Substitutions in a nanobody designed against a Pseudomonas DUF1652 domain-containing protein

Target, the DUF1652 domain-containing protein: MFLSALELRNIVESSFLPKRCQCTLSPDLSMTVKVYSDNETDHLDLCVTGIDAHRLNGCREINHLIAELRTDLEHKTHSQLLSPKSKAH

Starting binder, a 121-residue nanobody: EVQLVESGGGLVQAGGSLRLSCAASGRTSSILIVGWFRQAPGKERTFVARILLILDDTYYADSVKGRFTISRDNAKNTVYLQMNSLKPEDTAIYYCAAIELDSPTLEYQYWGQGTQVTVSS

In silico complex, binder last:
């Protein structure tokens, strides 16, 4: 199965709905995934760069990426919850 | 280009179960995500559950997690919402909605007409 850049981005971004996610793909197939906080700010809960999208050509590879991103997101969110009282007062 | 029809709603006692169906027709191979939403009388439509079809990936609102299960039957182009341990608070019109794989905005563009679910005390 071959996916266009738009289709691949839609699959990745939609896997985080309802959280806002921005997936960008450079011409050299380097992917960046940004997952934003649920609040009203532009705070990022996760930003992963340098993903090699050349290998994202099947459901297994894409599922593996999503699982890794979700694990990273959980670790970042858990770390923030353990850090008391950031700039939110 | 994509049409969605809900069915399976009805009247049920608290603690009971119902299975809703969302039958898709038209250009169904283009569907990326199917979601279930509900709208109680006088309230805003709220998210219930969604399934990302290509990855078979599911997500649930906290209020239904553990009680509702979303699934699909590829051969019938149908997505199901199994609703168990129903509560009066689940009373609403239930809508299914879809996003296409090549959608520019990742917003639900296709909506069914809804099916009524009423849970009596």
């Amino acid at each position: 199965m071959f996916l266009s850049a738009l289709e691949l981005r839609n699959i990745v971004e939609s896997s985080f709905l309802p959280k806002r996610c921005q997936c960008t793909l450079s011409p050299d197939l380097s992917m960046t995934v940004k997952v934003y906080s649920d609040n009203e700010t532009d705070h990022l809960d996760l930003c992963v760069t340098g993903i090699d999208a050349h290998r994202l050509n099947g459901c297994r590879e894409i599922n593996h990426l999503i699982a890794e991103l979700r694990t990273d997101l959980e670790h970042k969110t858990h770390s923030q919850l353990l850090s008391p009282k950031s700039k939110a007062h | 280009e994509v049409q969605l029809v809900e069915s399976g709603g009805g009247l049920v006692q608290a603690g009971g179960s119902l299975r809703l169906s969302c039958a898709a027709s038209g250009r169904t191979s283009s569907i990326l995500i199917v979601g279930w939403f509900r709208q109680a009388p006088g309230k805003e439509r709220t998210f219930v559950a969604r399934i990302l079809l290509i990855l078979d990936d599911t997500y649930y609102a906290d209020s239904v997690k553990g009680r509702f299960t979303i699934s699909r039957d590829n051969a019938k182009n149908t997505v199901y919402l199994q609703m168990n341990s129903l509560k009066p608070e689940d009373t609403a019109i239930y809508y299914c909605a879809a996003i296409e794989l090549d959608s520019p905005t990742l917003e639900y563009q296709y909506w069914g007409q809804g099916t009524q679910v009423t849970v009596s005390s």

The site was largely helical, spanning target residues Leu6 to Phe16 and Cys59 to Arg70, with Met1, Leu3, Leu17 and Pro18 in loops. Numbering runs sequentially along each chain rather than following an antibody scheme. All structures and binding effects described here were computed, not measured. Each candidate was made from the running best, initially the starting binder, and compared with it.

The first candidate carried p.Leu52Gln in CDR2, and predicted binding moved upward. Leucine had rested against target Ser14 and Ser15, whereas glutamine hydrogen-bonded to the backbone of target Ile11. An amide probably suited these polar surroundings better than a hydrocarbon. The substitution was carried forward.

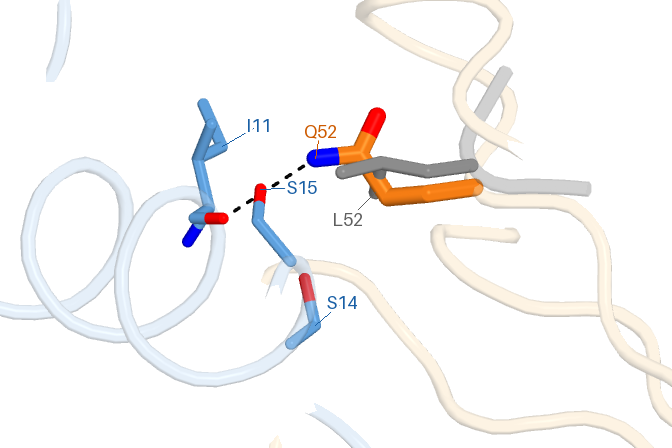
Substitution p.Leu52Gln, with the old side chain gray, the new one orange and target Ile11, Ser14 and Ser15 blue. The close-ups each come from a single predicted structure, whose polar contacts are dashed; a bond that most other predictions lack is treated as absent in the text.

With p.Arg50Ser in CDR2, modelled binding appeared diminished. Arginine had hydrogen-bonded to the backbone of target Ser15 and Leu17, while serine, presumably too short, made no lasting contact. Those bonds seemed to outweigh any repulsion from nearby target Arg70, and arginine was retained.

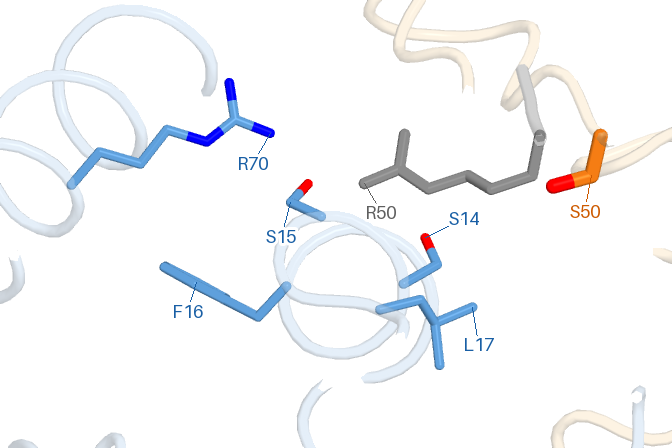
Substitution p.Arg50Ser beside target Ser15, Leu17 and Arg70.

The CDR3 substitution p.Asp102Gly was classified as neutral for predicted affinity. Aspartate had only grazed target Leu6 and Asn10. Glycine formed a backbone hydrogen bond to Asn10, but binder Leu101 lost its own bond to that residue and its contact with target Ile11, perhaps an even exchange. The running best was unchanged.

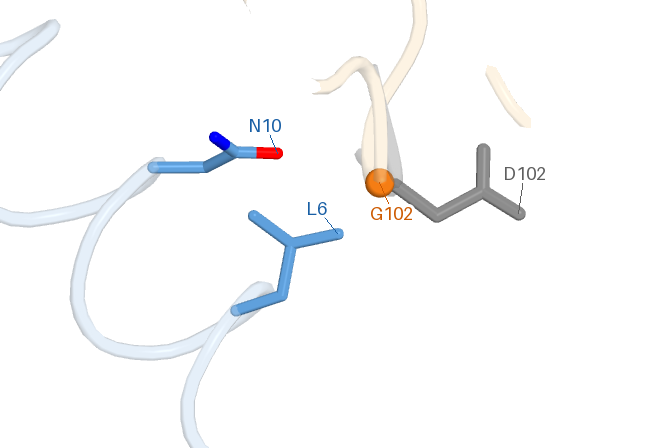
Substitution p.Asp102Gly beside target Leu6 and Asn10.

After p.Ile54Phe in CDR2 and p.Leu106Ile in CDR3, computed binding was better than that of the running best. Phenylalanine kept isoleucine's contact with target Ile11 and also reached Leu3 and Cys59. Binder Ile106 preserved contacts with target Asn10, Glu13 and Ser14 and added Leu17. Broader nonpolar contact may have helped, although neither substitution could be credited alone. Both were carried forward.

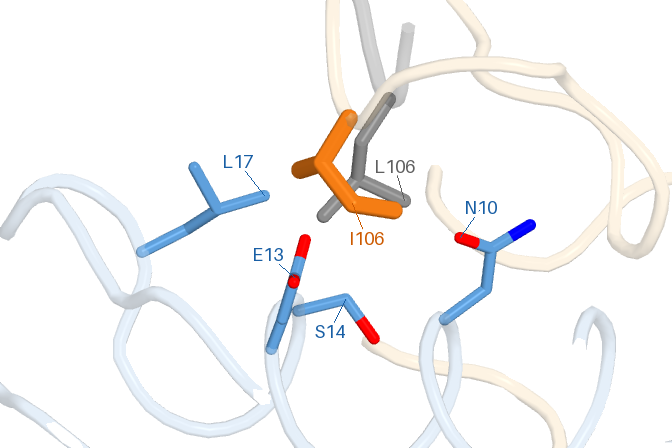
Substitution p.Leu106Ile beside target Asn10, Glu13, Ser14 and Leu17.

Calculations indicated that p.Tyr59Leu in CDR2 disfavored complex formation. Tyrosine had lain against target Pro18, whereas leucine only brushed Leu17 and Pro18. The shorter, branched side chain probably could not cover the proline ring, and it was not adopted.

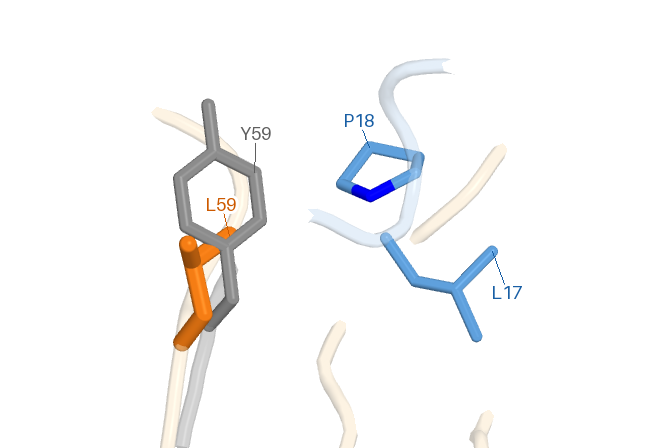
Substitution p.Tyr59Leu beside target Leu17 and Pro18.

For p.Leu32Glu in CDR1, the predicted binding outlook was strongly negative. Leucine had fitted against target Asn10 and Ile11; glutamate scarcely reached Ile11, and binder Gln52 lost a hydrogen bond it had been making to target Ser15. Placing a charge beside a hydrophobic residue was probably costly, since carboxylates give up water reluctantly. Leucine was kept.

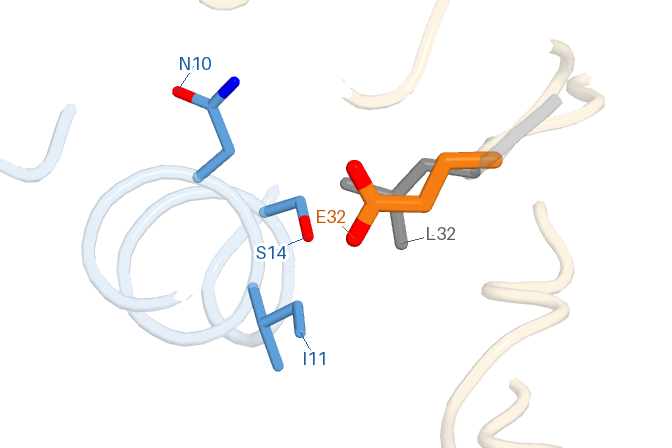
Substitution p.Leu32Glu beside target Asn10, Ile11 and Ser14.

The CDR3 substitution p.Asp102Ile moved predicted binding in neither direction. Like aspartate, isoleucine only skimmed target Leu6 and Asn10, with an equally faint approach to Glu7. This position seemed too peripheral for a hydrophobic side chain to bury much surface, and the running best stood.

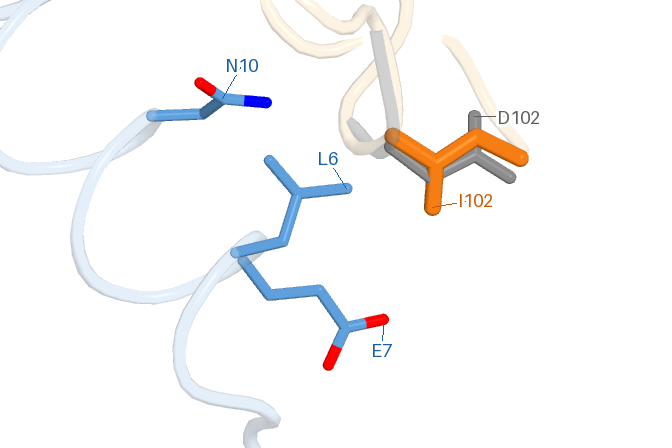
Substitution p.Asp102Ile beside target Leu6, Glu7 and Asn10.

In the presence of p.Arg50Lys and p.Phe54Tyr, both in CDR2, computed binding appeared reduced. Lysine lay against target Leu17 and kept the backbone bond there, but bonded to the backbone of Ser14 instead of Ser15. Tyrosine retained phenylalanine's contacts and added target Ile62, while binder Ile33 lost contact with target Leu17. Either the shifted bonding or a hydroxyl in a nonpolar patch could have been responsible. Neither substitution was kept.

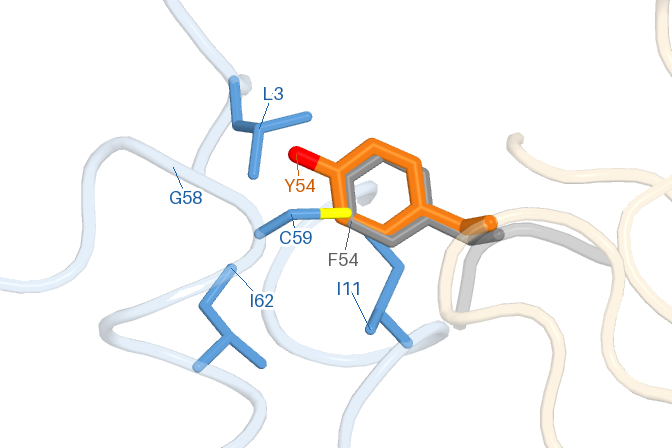
Substitution p.Phe54Tyr beside target Leu3, Ile11, Cys59 and Ile62.

The candidate bearing p.Leu55Phe in CDR2 was predicted to be affinity-neutral. Leucine had touched target Ile11, Ile62 and Asn63; phenylalanine exchanged Ile11 for Cys59 and Ile66, and binder Phe54 lost contact with target Leu3. The ring apparently redistributed hydrophobic contact without improving it, and was not adopted.

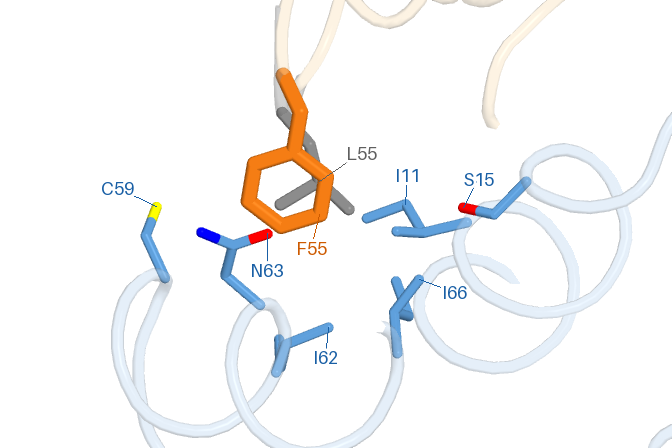
Substitution p.Leu55Phe beside target Ile11, Cys59, Ile62, Asn63 and Ile66.

After p.Ser103Trp in CDR3, expected binding was worse than that of the running best. Both residues made a backbone hydrogen bond to target Asn10, so the indole added no contact. Binder Leu101 lost its interactions with target Asn10 and Ile11, while binder Asp102 bonded to Asn10 but approached the like-charged target Glu7. The same Leu101 losses had been tolerated with p.Asp102Gly, making repulsion or loop strain a more plausible cause. Serine was retained.

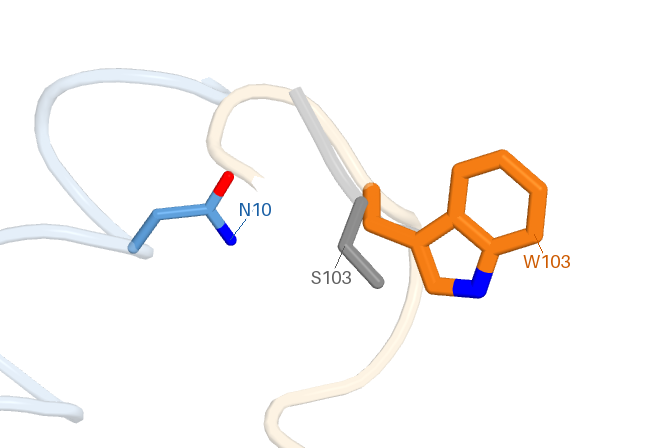
Substitution p.Ser103Trp beside target Asn10.

Calculations indicated that p.Tyr59Lys in CDR2 was neutral toward complex formation. Lysine maintained tyrosine's contact with target Pro18, presumably through its long methylene chain. Together with the leucine result, this suggested that reach mattered more than aromaticity. Tyrosine stayed in place.

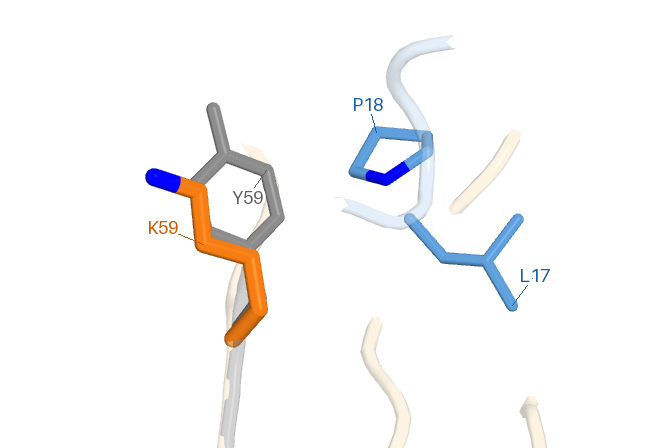
Substitution p.Tyr59Lys beside target Leu17 and Pro18.

For p.Phe54Ala in CDR2, the modelled binding outlook was neutral. Alanine still met target Ile11 but gave up Leu3 and Cys59. The ring's extra contacts therefore seemed dispensable, hinting that p.Leu106Ile had contributed to the earlier paired gain. The running best kept phenylalanine.

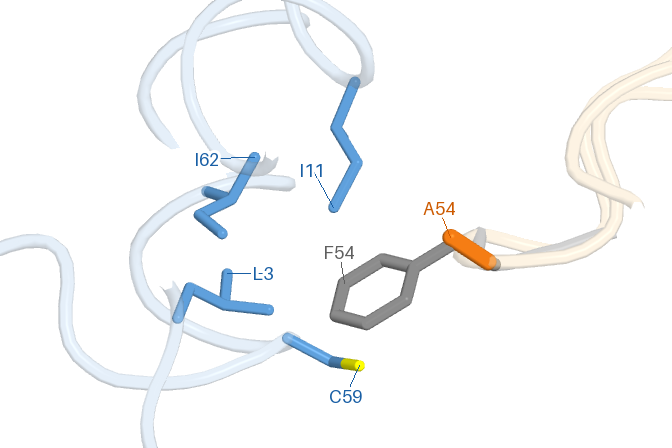
Substitution p.Phe54Ala beside target Leu3, Ile11 and Cys59.

With p.Arg50Tyr in CDR2, predicted binding moved sharply downward. Tyrosine leaned on target Leu17 and bonded to its backbone, but lacked arginine's bond to Ser15. Contacts of binder Ile33, Phe47 and Ile106 with target Leu17, Pro18 and Glu13, respectively, also disappeared. The rigid ring may have unsettled this whole side of the interface, and it was discarded.

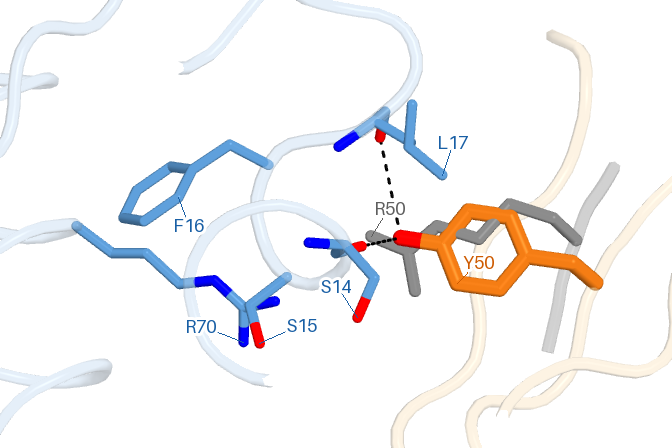
Substitution p.Arg50Tyr beside target Ser15, Leu17 and Arg70.

In the presence of p.Leu32Gln in CDR1, modelled binding appeared greatly diminished. Glutamine stayed against target Asn10 and hydrogen-bonded to Ser14 but left Ile11, and binder Gln52 lost its bonds to target Ile11 and Ser15. Because this uncharged residue also fared badly, lost hydrophobic contact seemed a better explanation at this position than charge alone. Leucine was again retained.

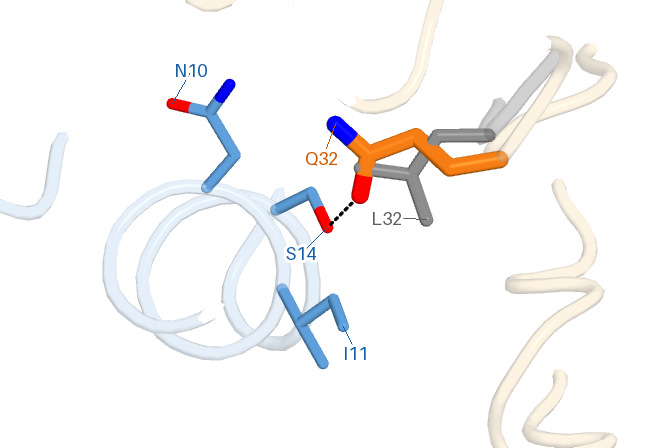
Substitution p.Leu32Gln beside target Asn10, Ile11 and Ser14.

The CDR2 substitution p.Phe54Trp was predicted to be strongly affinity-reducing. Tryptophan met target Leu3, Ile11 and Cys59 just as phenylalanine had, and only the contact between binder Ile106 and target Glu13 was lost. The contacts did not explain so large a decline, although the indole may have been too bulky. It was not kept.

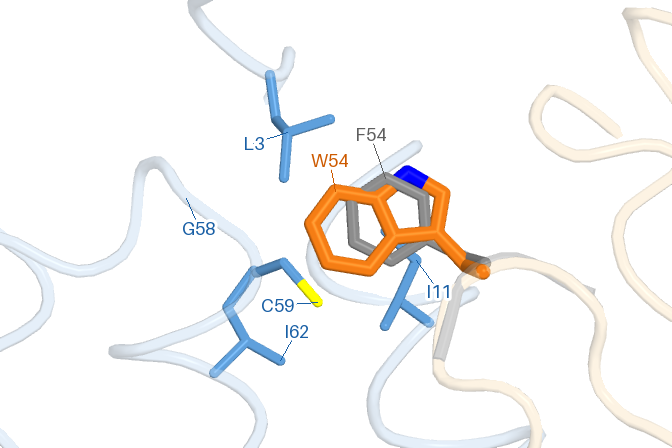
Substitution p.Phe54Trp beside target Leu3, Ile11 and Cys59.

After p.Phe54Asn and p.Asp57Leu in CDR2, computed binding was far worse than that of the running best. Asparagine retained only target Ile11, and leucine replaced the salt bridge to target Arg70 with a contact to Ser15. Binder Ile33 and Leu55 also lost touch with target Leu17 and Ile11, respectively. Since alanine had been tolerated at binder position 54, the missing salt bridge was a plausible cause, but a penalty from the polar asparagine could not be excluded. Both were discarded.

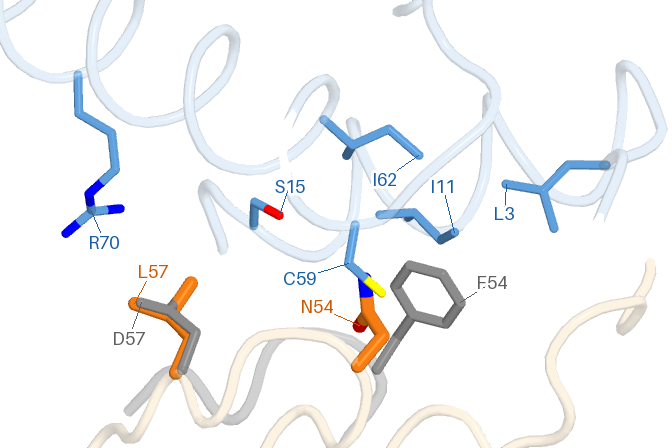
Substitutions p.Phe54Asn and p.Asp57Leu beside target Leu3, Ile11, Ser15, Cys59 and Arg70.

Calculations indicated that p.Ile33Val in CDR1 favored complex formation. Isoleucine had touched target Ser14 and Leu17; valine kept only Leu17, against which binder Arg50 now also settled. Shortening the side chain may have let its neighbors fit more closely. The substitution was carried forward.

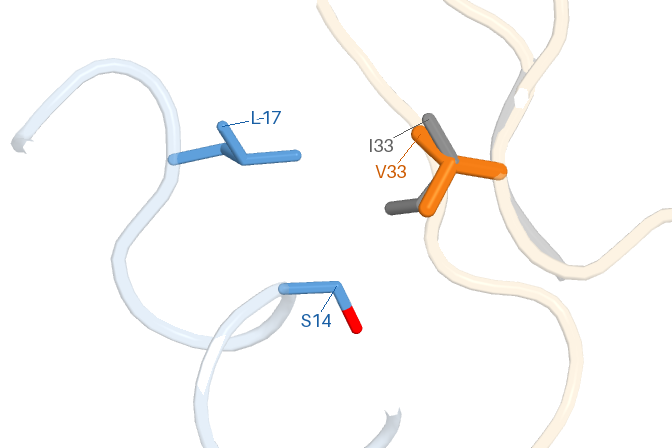
Substitution p.Ile33Val beside target Ser14 and Leu17.

The best design overall combined p.Ile33Val, p.Leu52Gln, p.Ile54Phe and p.Leu106Ile. It was predicted to bind far better than the starting nanobody, and its interface was modelled with confidence.

Final binder: EVQLVESGGGLVQAGGSLRLSCAASGRTSSILVVGWFRQAPGKERTFVARIQLFLDDTYYADSVKGRFTISRDNAKNTVYLQMNSLKPEDTAIYYCAAIELDSPTIEYQYWGQGTQVTVSS

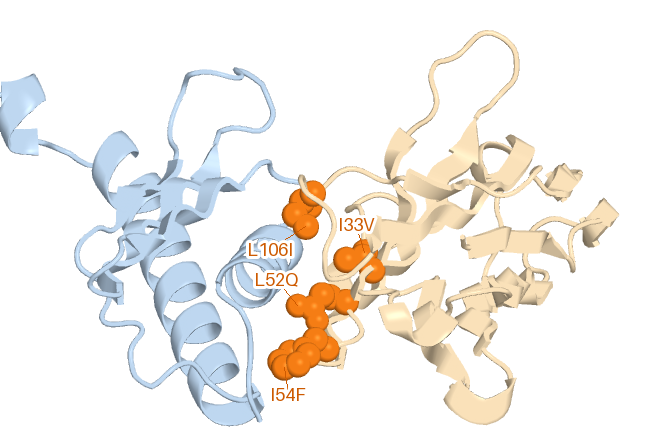
The final complex, with the target pale blue, the binder pale orange and side chains that differ from the start as orange spheres.

Overall, the predictions favored hydrophobic cover around target Ile11 and Leu17, combined with hydrogen bonds to the adjacent backbone. In the binder, this meant leucine at 32, a compact valine at 33, arginine at 50 and glutamine at 52. They also supported keeping binder Ile106 against target Leu17 and binder Asp57 opposite target Arg70, although these positions were changed only in paired substitutions. Binder position 54 accepted alanine or phenylalanine, 55 accepted leucine or phenylalanine, and 59 appeared to need enough length to reach target Pro18. CDR3 held target Asn10 through backbone hydrogen bonds, and its position 102 was permissive. The predictions argued against polar residues at binder position 32, serine or tyrosine at 50, leucine at 59, and tryptophan at 54 or 103.